Biochemist: Which surface does the nanobody cover on our target, a Pseudomonas FimD/PapC C-terminal domain-containing protein?

The target: MPRRGAVVKASFAASRSEKALLNVRLKDGKQPPFGTPITNEKGASAGVVGQAGQVLLSVGEGKVYQMKWGEKAEQSCRIELDVSKALLVDGYRVADAVCK

The starting nanobody: QVQLQQSGGGLVQAGGSLRLSCAASGRGSSSLSIGWFRQAPGKEREFVGGIYRGAGITTYADSVRGRFTISRDDAKATVYLQMNSLKPEDTAVYYCATSRGGIVRFAVDNMDIWGQGTQVTVSS

In silico complex, binder last:
């Protein structure tokens, strides 16, 4: 991981990206399918569902993320998450999320 | 449909230890994020510590960090609050709580399911 604020001022050159470790559930309480891609509001990749609904999410400016794992309406859902309210642990945010 | 049943508590001398239990029942109860809160007489209910579902990351209020530890027994769907080095100011009714919508931050207003409360009294 890049160092923050090292003597050098790598500046800002130190790479910073905000990450959130989420445990995601669907509205009915089930886990989302393993491997489901997650995209941000701009459609860019923000993460992938891992085991037990865990996601290491790349946090952008928006609060809405989309999951889709099929063509049927019930095979997609949205996560609305304000990470500024989530617990900060060692440089990343931690939260539960429900995908609706 | 999720219910939280608390146990433990009681009277203990300062410097002593107690372990509180919060047993969950109902669908999905073995994989809940659980927060512990307490309310001393005449005060607002305040956060003590919590454990997130999944990886089980824990967090604690500054007033108890280093003295209280939260653990989980998934087979029993039970979360424990181990309280060590107790002080008279830890005297309160302790509550466990969760939210069916998941927990972003452990705050009283974010909890929709509460245990019944357990009195802890720490004498000088």
């Amino acid at each position: 991981m890049p160092r923050r604020g090292a003597v050098v001022k790598a500046s800002f050159a130190a790479s910073r990206s905000e990450k959130a470790l989420l445990n995601v559930r669907l509205k009915d309480g089930k886990q989302p399918p393993f491997g489901t891609p997650i995209t941000n509001e701009k459609g860019a990749s923000a993460g992938v569902v891992g085991q037990a609904g865990q996601v290491l999410l790349s946090v952008g400016e928006g609060k809405v993320y989309q999951m889709k794992w099929g063509e049927k309406a019930e095979q997609s859902c949205r996560i609305e998450l304000d990470v500024s309210k989530a617990l900060l642990v060692d440089g990343y945010r931690v939260a539960d999320a429900v995908c609706k | 449909q999720v219910q939280l049943q608390q146990s433990g508590g009681g009277l203990v001398q300062a410097g002593g230890s107690l372990r509180l239990s919060c047993a969950a029942s109902g669908r999905g109860s073995s994989s809940l994020s659980i927060g512990w809160f307490r309310q001393a007489p005449g005060k607002e209910r305040e956060f003590v510590g919590g454990i997130y579902r999944g990886a089980g990351i824990t967090t604690y209020a500054d007033s108890v960090r280093g003295r209280f530890t939260i653990s989980r027994d998934d087979a029993k769907a039970t979360v424990y609050l181990q309280m060590n080095s107790l002080k008279p100011e830890d005297t309160a009714v302790y509550y466990c709580a969760t939210s069916r919508g998941g927990i972003v931050r452990f705050a009283v207003d974010n909890m929709d399911i509460w245990g019944q409360g357990t009195q802890v009294t720490v004498s000088s």

Structural biologist: It covers the target's strands around N23–R25 and V94–V98, and the helix and loop at K85–L87. Numbering runs sequentially along each chain, without an antibody scheme. All structures and binding outcomes here are computed, not measured.

Biochemist: Take the binder mutation A107S, in CDR3. The alanine has no stable contact with the target.

Structural biologist: Computed binding goes down, and the mutant has no reliable pose. The contacts don't explain why.

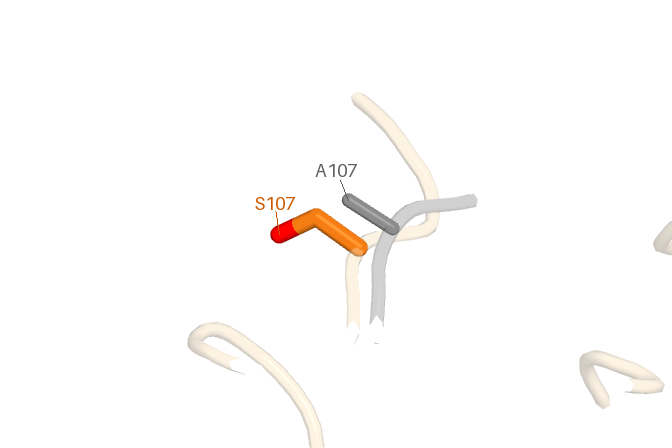
A107S has no target residue near enough to draw; close-ups show old side chains in gray, new ones in orange and target residues in blue. Each close-up shows one of several predicted models, with close polar atoms joined by dashes; some don't hold up in repeat predictions, and the text doesn't count them.

Biochemist: What about S33P in CDR1, where the serine hydrogen-bonds to the target's D96?

Structural biologist: That is expected to hurt badly. No convincing complex emerges, probably because proline lacks the hydroxyl and constrains the backbone.

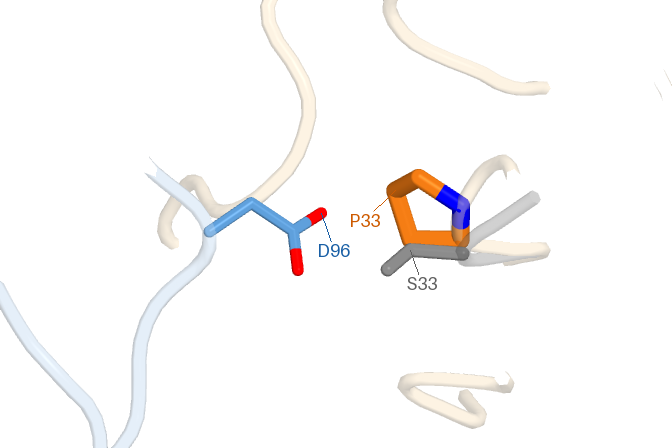
S33P with target D96, the mutant overlaid on the earlier pose.

Biochemist: And A55N? This CDR2 alanine just grazes the target's Q54.

Structural biologist: Computed binding drops sharply, leaving the pose uncertain. There may be too little room for asparagine.

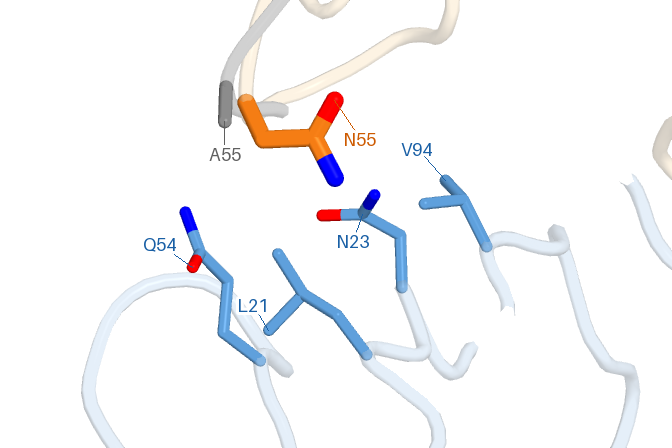
A55N with target L21, N23, Q54 and V94.

Biochemist: Y52W, A107S and N110E come together. In CDR2, Y52 rests on the target's L87, V94 and A95; the two CDR3 residues make no lasting contact.

Structural biologist: Computed binding goes up, making this the current lead. W52 lies on the target's V94 and A95, binder I57 gains target V89, and S107 and E110 stay unengaged. The larger ring may suit this hydrophobic patch, but no mutation can be credited separately, and A107S alone is expected to hurt.

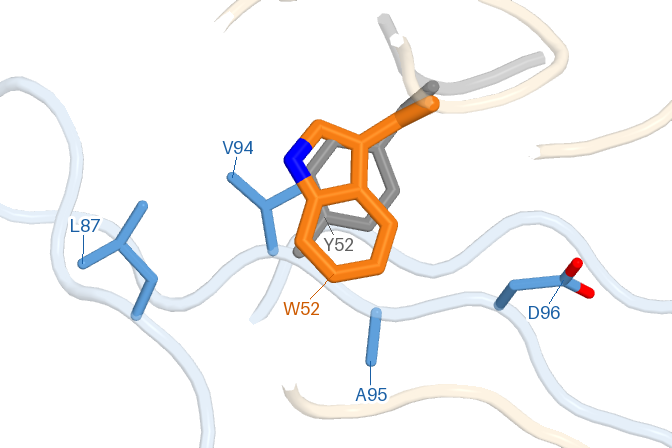
Y52W with target L87, V94, A95 and D96.

Biochemist: From that lead, what do G101R, G102P and I103L do in CDR3? G101 brushes the target's R25 and V98, G102 brushes D96–V98, and I103 hydrogen-bonds to D96, backbone to backbone.

Structural biologist: They are expected to hurt greatly. The mutant finds no dependable pose. Arginine and proline might distort the loop, though the mutations can't be disentangled.

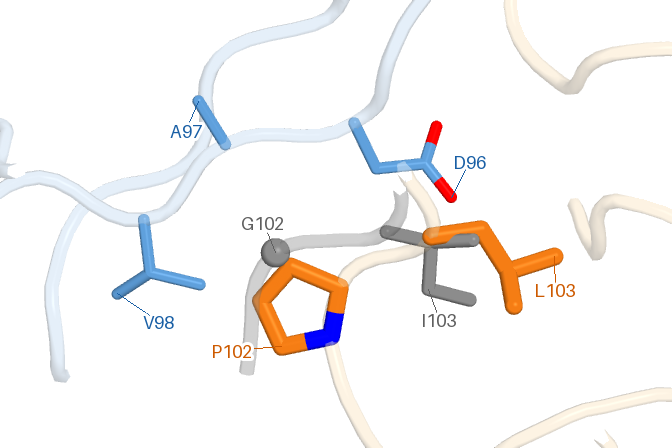
G102P and I103L with target D96, A97 and V98.

Biochemist: And I103N alone, at that backbone link to the target's D96?

Structural biologist: Computed binding falls steeply, with no credible docking. Although the bond uses the backbone, isoleucine's side chain may help position it.

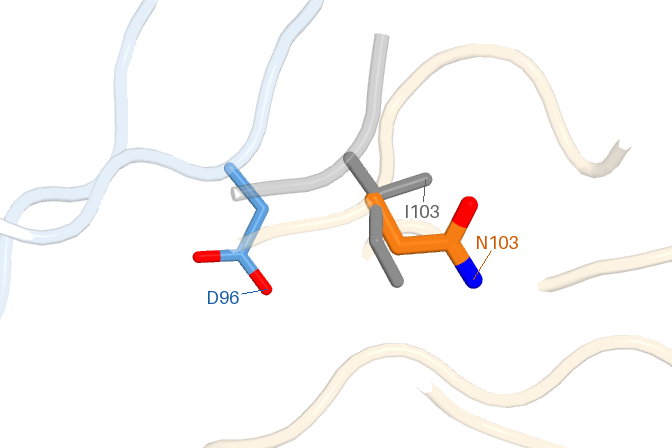
I103N with target D96, the mutant overlaid on the earlier pose.

Biochemist: How about I57L in CDR2? The isoleucine sits against the target's V89 and V94.

Structural biologist: It is expected to help, and joins the current lead. L57 keeps only V89, and binder R53 loses a hydrogen bond to target N23. However, binder I103 now presses on target D96, and R105 on target L87. Shifting the side-chain branch may let the neighboring loops settle better.

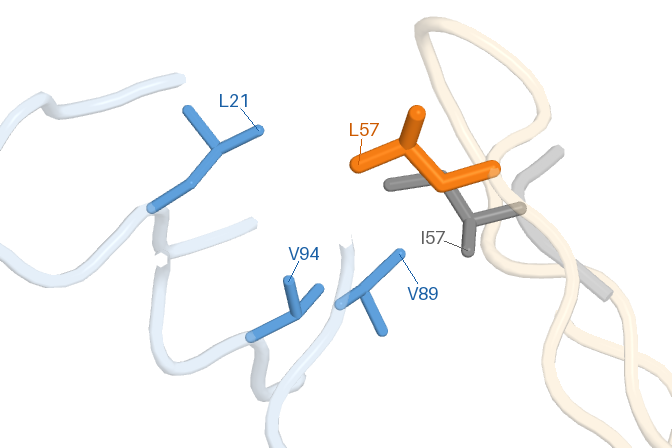
I57L with target L21, V89 and V94.

Biochemist: Then I103V, where isoleucine now both packs against and hydrogen-bonds to the target's D96?

Structural biologist: Computed binding goes far down. Valine keeps the backbone bond but loses the packing. Binder W52 shifts from target D96 toward L87 and V89, while binder V104 and R105 lose their hold on L87. Isoleucine's extra carbon seems to help seat CDR3.

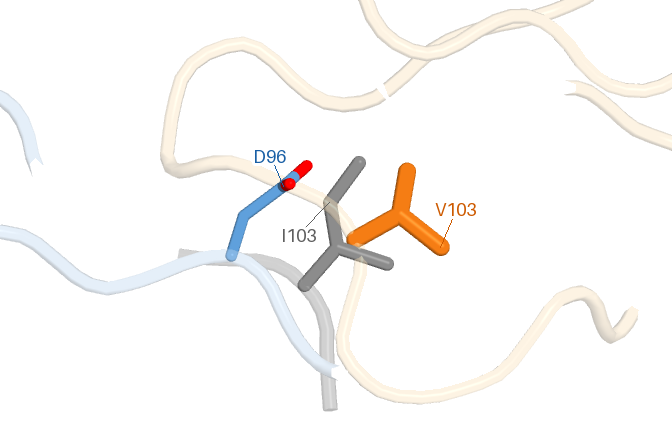
I103V with target D96.

Biochemist: Consider R100I, I103H and V104Y in CDR3. R100 skims the target's V98, I103 holds D96, and V104 nestles against L81, K85 and A86, with a backbone bond to L87.

Structural biologist: Together they are expected to hurt. I100 makes only glancing contact, and H103 retains the D96 interactions. Y104 also reaches the target's A95 and hydrogen-bonds to D82's backbone, but gives up the L87 bond. That loss may outweigh the gains, though no mutation is isolated.

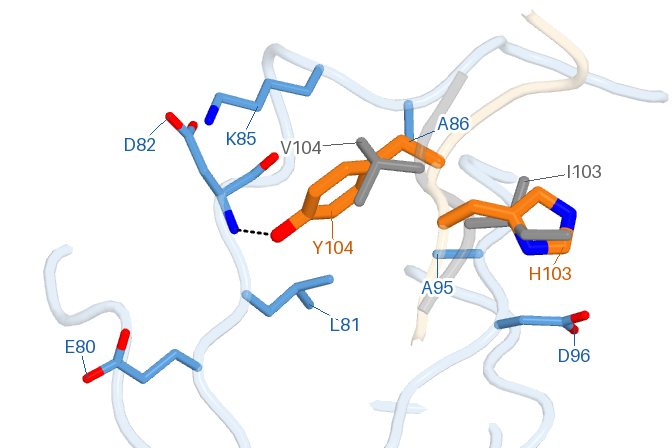
V104Y and I103H with target E80, L81, D82, K85, A86, A95 and D96.

Biochemist: What of V104E, replacing the valine beside the target's L81, K85 and A86?

Structural biologist: Down goes computed binding, by a lot, and the pose is unresolved. Despite the nearby lysine, partly burying a carboxylate against nonpolar groups is probably costly.

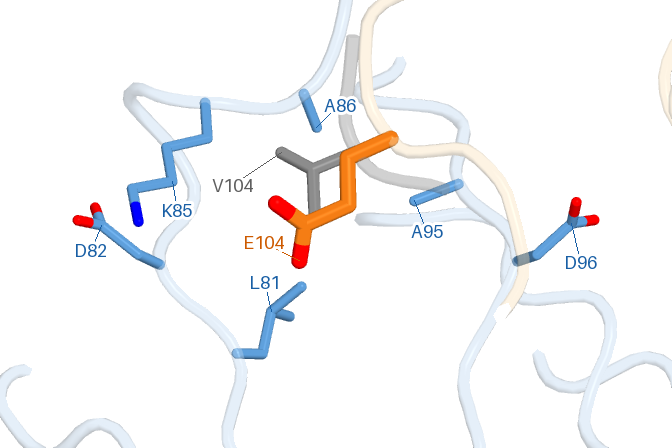
V104E with target L81, D82, K85, A86, A95 and D96.

Biochemist: Now S31K, L57A and R105I, in CDR1, CDR2 and CDR3 respectively. S31 lightly touches the target's R25, L57 leans on V89, and R105 on L87.

Structural biologist: This mutant is expected to hurt severely. It docks differently, with I105 on the target's L21 and L56, A57 grazing L87 and V94, and K31 disengaged. Shortening residues 57 and 105 may remove support for the earlier pose.

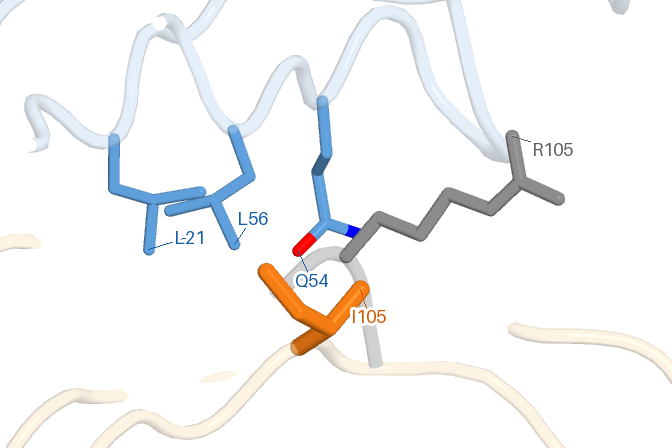
R105I with target L21, Q54 and L56, the old binder overlaid on the new pose.

Biochemist: And W52H, where tryptophan covers the target's V94, A95 and D96?

Structural biologist: Computed binding plunges. No trustworthy pose remains, perhaps because the smaller, more polar ring covers that patch poorly.

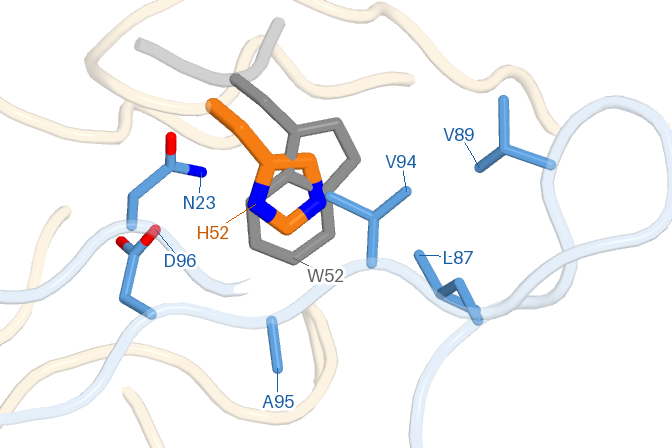
W52H with target N23, L87, V89, V94, A95 and D96.

Biochemist: What happens with S31N, L57H and T59I? S31 grazes the target's R25, L57 contacts V89, and T59, in CDR2, brushes L87 and V89.

Structural biologist: Computed binding is about unchanged, so the current lead stands. N31 and H57 keep similar contacts, while I59 and W52 gain packing on target L87. But W52 and I103 stop packing on target D96, and V104 loses its backbone bond. The gains and losses may cancel.

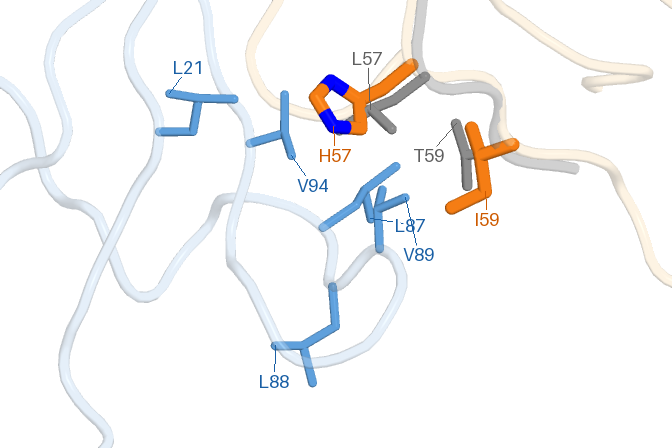
L57H and T59I with target L21, L87, L88, V89 and V94.

Biochemist: And G102A, at the glycine skimming the target's D96, A97 and V98?

Structural biologist: Computed binding goes up, and the current lead takes this mutation. Alanine adds a light touch on target L81, and binder R53 gains a hydrogen bond to the backbone of target N23. A methyl may fill a small gap or steady the loop.

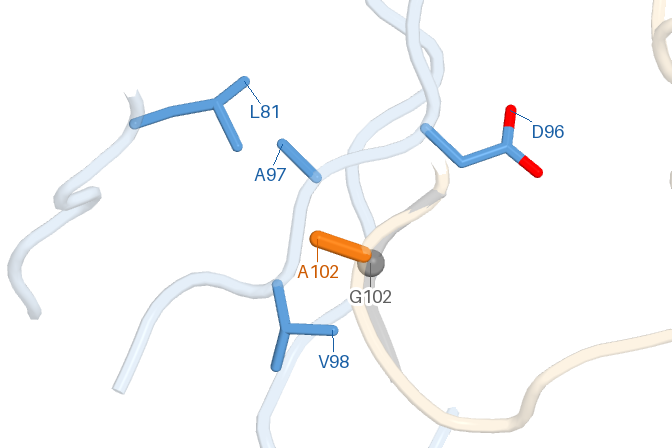
G102A with target L81, D96, A97 and V98.

Biochemist: Take W52I, R53D and S99W. W52 covers the target's V94–D96. R53, in CDR2, salt-bridges to D96, bonds to N23's backbone and packs against N23 and the like-charged R25. In CDR3, S99's backbone bonds to R25.

Structural biologist: The combination is expected to hurt heavily, and its docking is uncertain. Aspartate could repel the target's D96, but the lost ring or the bulk at 99 could also be responsible.

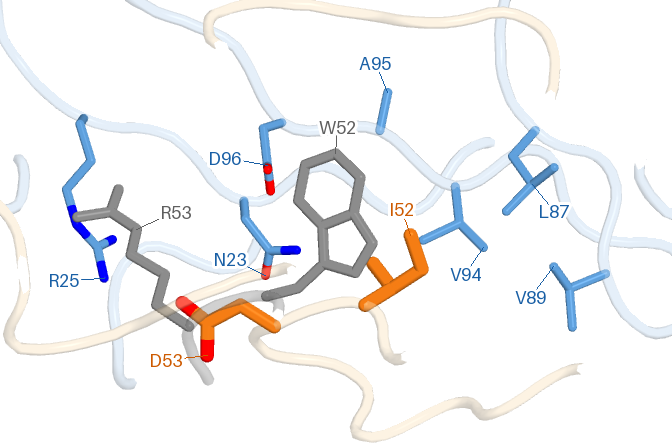
R53D and W52I with target N23, R25, L87, V89, V94, A95 and D96.

Biochemist: What about W52F, R53L and R105P? They replace the ring on the target's V94–D96, the salt bridge to D96 and the side chain on L87.

Structural biologist: Computed binding goes down a long way, without a settled pose. Leucine cannot form the bridge and proline may bend CDR3, so phenylalanine can't be judged separately.

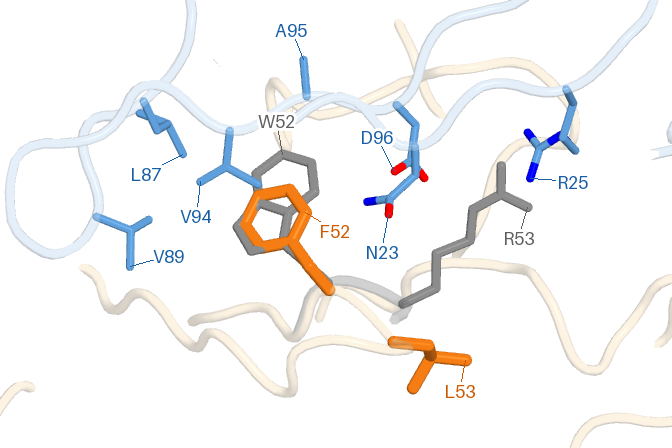
R53L and W52F with target N23, R25, L87, V89, V94, A95 and D96, the mutant overlaid on the earlier pose.

Biochemist: And R105L by itself, where arginine lies along the target's L87?

Structural biologist: It is expected to hurt a great deal. The mutant has no reliable placement. Leucine might seem a natural partner for L87, so arginine's reach or charge may matter; the contacts don't say which.

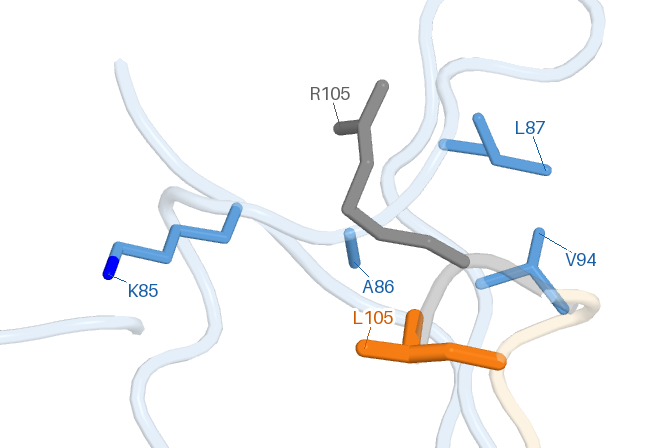
R105L with target K85, A86, L87 and V94, the mutant overlaid on the earlier pose.

Biochemist: How does R53N fare, given the arginine's contacts with the target's N23, R25 and D96?

Structural biologist: Computed binding declines sharply. Asparagine still touches N23 and hydrogen-bonds to it through its own backbone, but the D96 salt bridge and R25 packing disappear. These apparently outweigh any repulsion between the arginines.

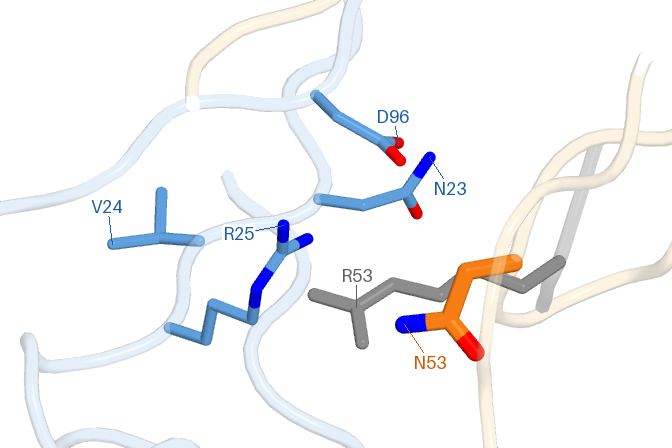
R53N with target N23, V24, R25 and D96.

Biochemist: Which design is best overall?

Structural biologist: The one carrying Y52W, I57L, G102A, A107S and N110E. Its computed binding is far above the start's, and its interface is predicted with confidence.

Its sequence: QVQLQQSGGGLVQAGGSLRLSCAASGRGSSSLSIGWFRQAPGKEREFVGGIWRGAGLTTYADSVRGRFTISRDDAKATVYLQMNSLKPEDTAVYYCATSRGAIVRFSVDEMDIWGQGTQVTVSS

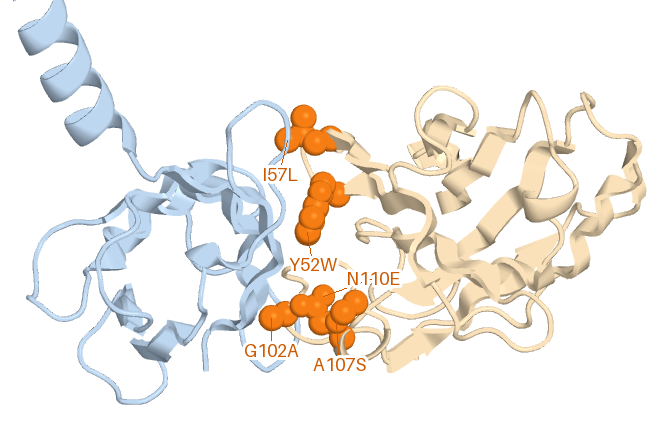
The final complex, with the target pale blue, the binder pale orange and side chains that differ from the start as orange spheres.

Biochemist: So what does this target want from a binder?

Structural biologist: The predictions favor surrounding the target's D96 with a serine hydroxyl at binder position 33, an arginine salt bridge from 53, and isoleucine's packing and backbone bond at 103. They favor a large aromatic at 52 over the target's V94 and A95, and leucine at 57 against V89. In CDR3, they prefer alanine at 102, a compact nonpolar residue at 104 with its backbone bonded to target L87, and arginine at 105 lying along that leucine.

They argue against proline at 33, histidine at 52, asparagine at 55, glutamate at 104, shortening 103 or replacing either interface arginine. Extra contacts don't appear to pay when the hold on the target's D96 and L87 loosens.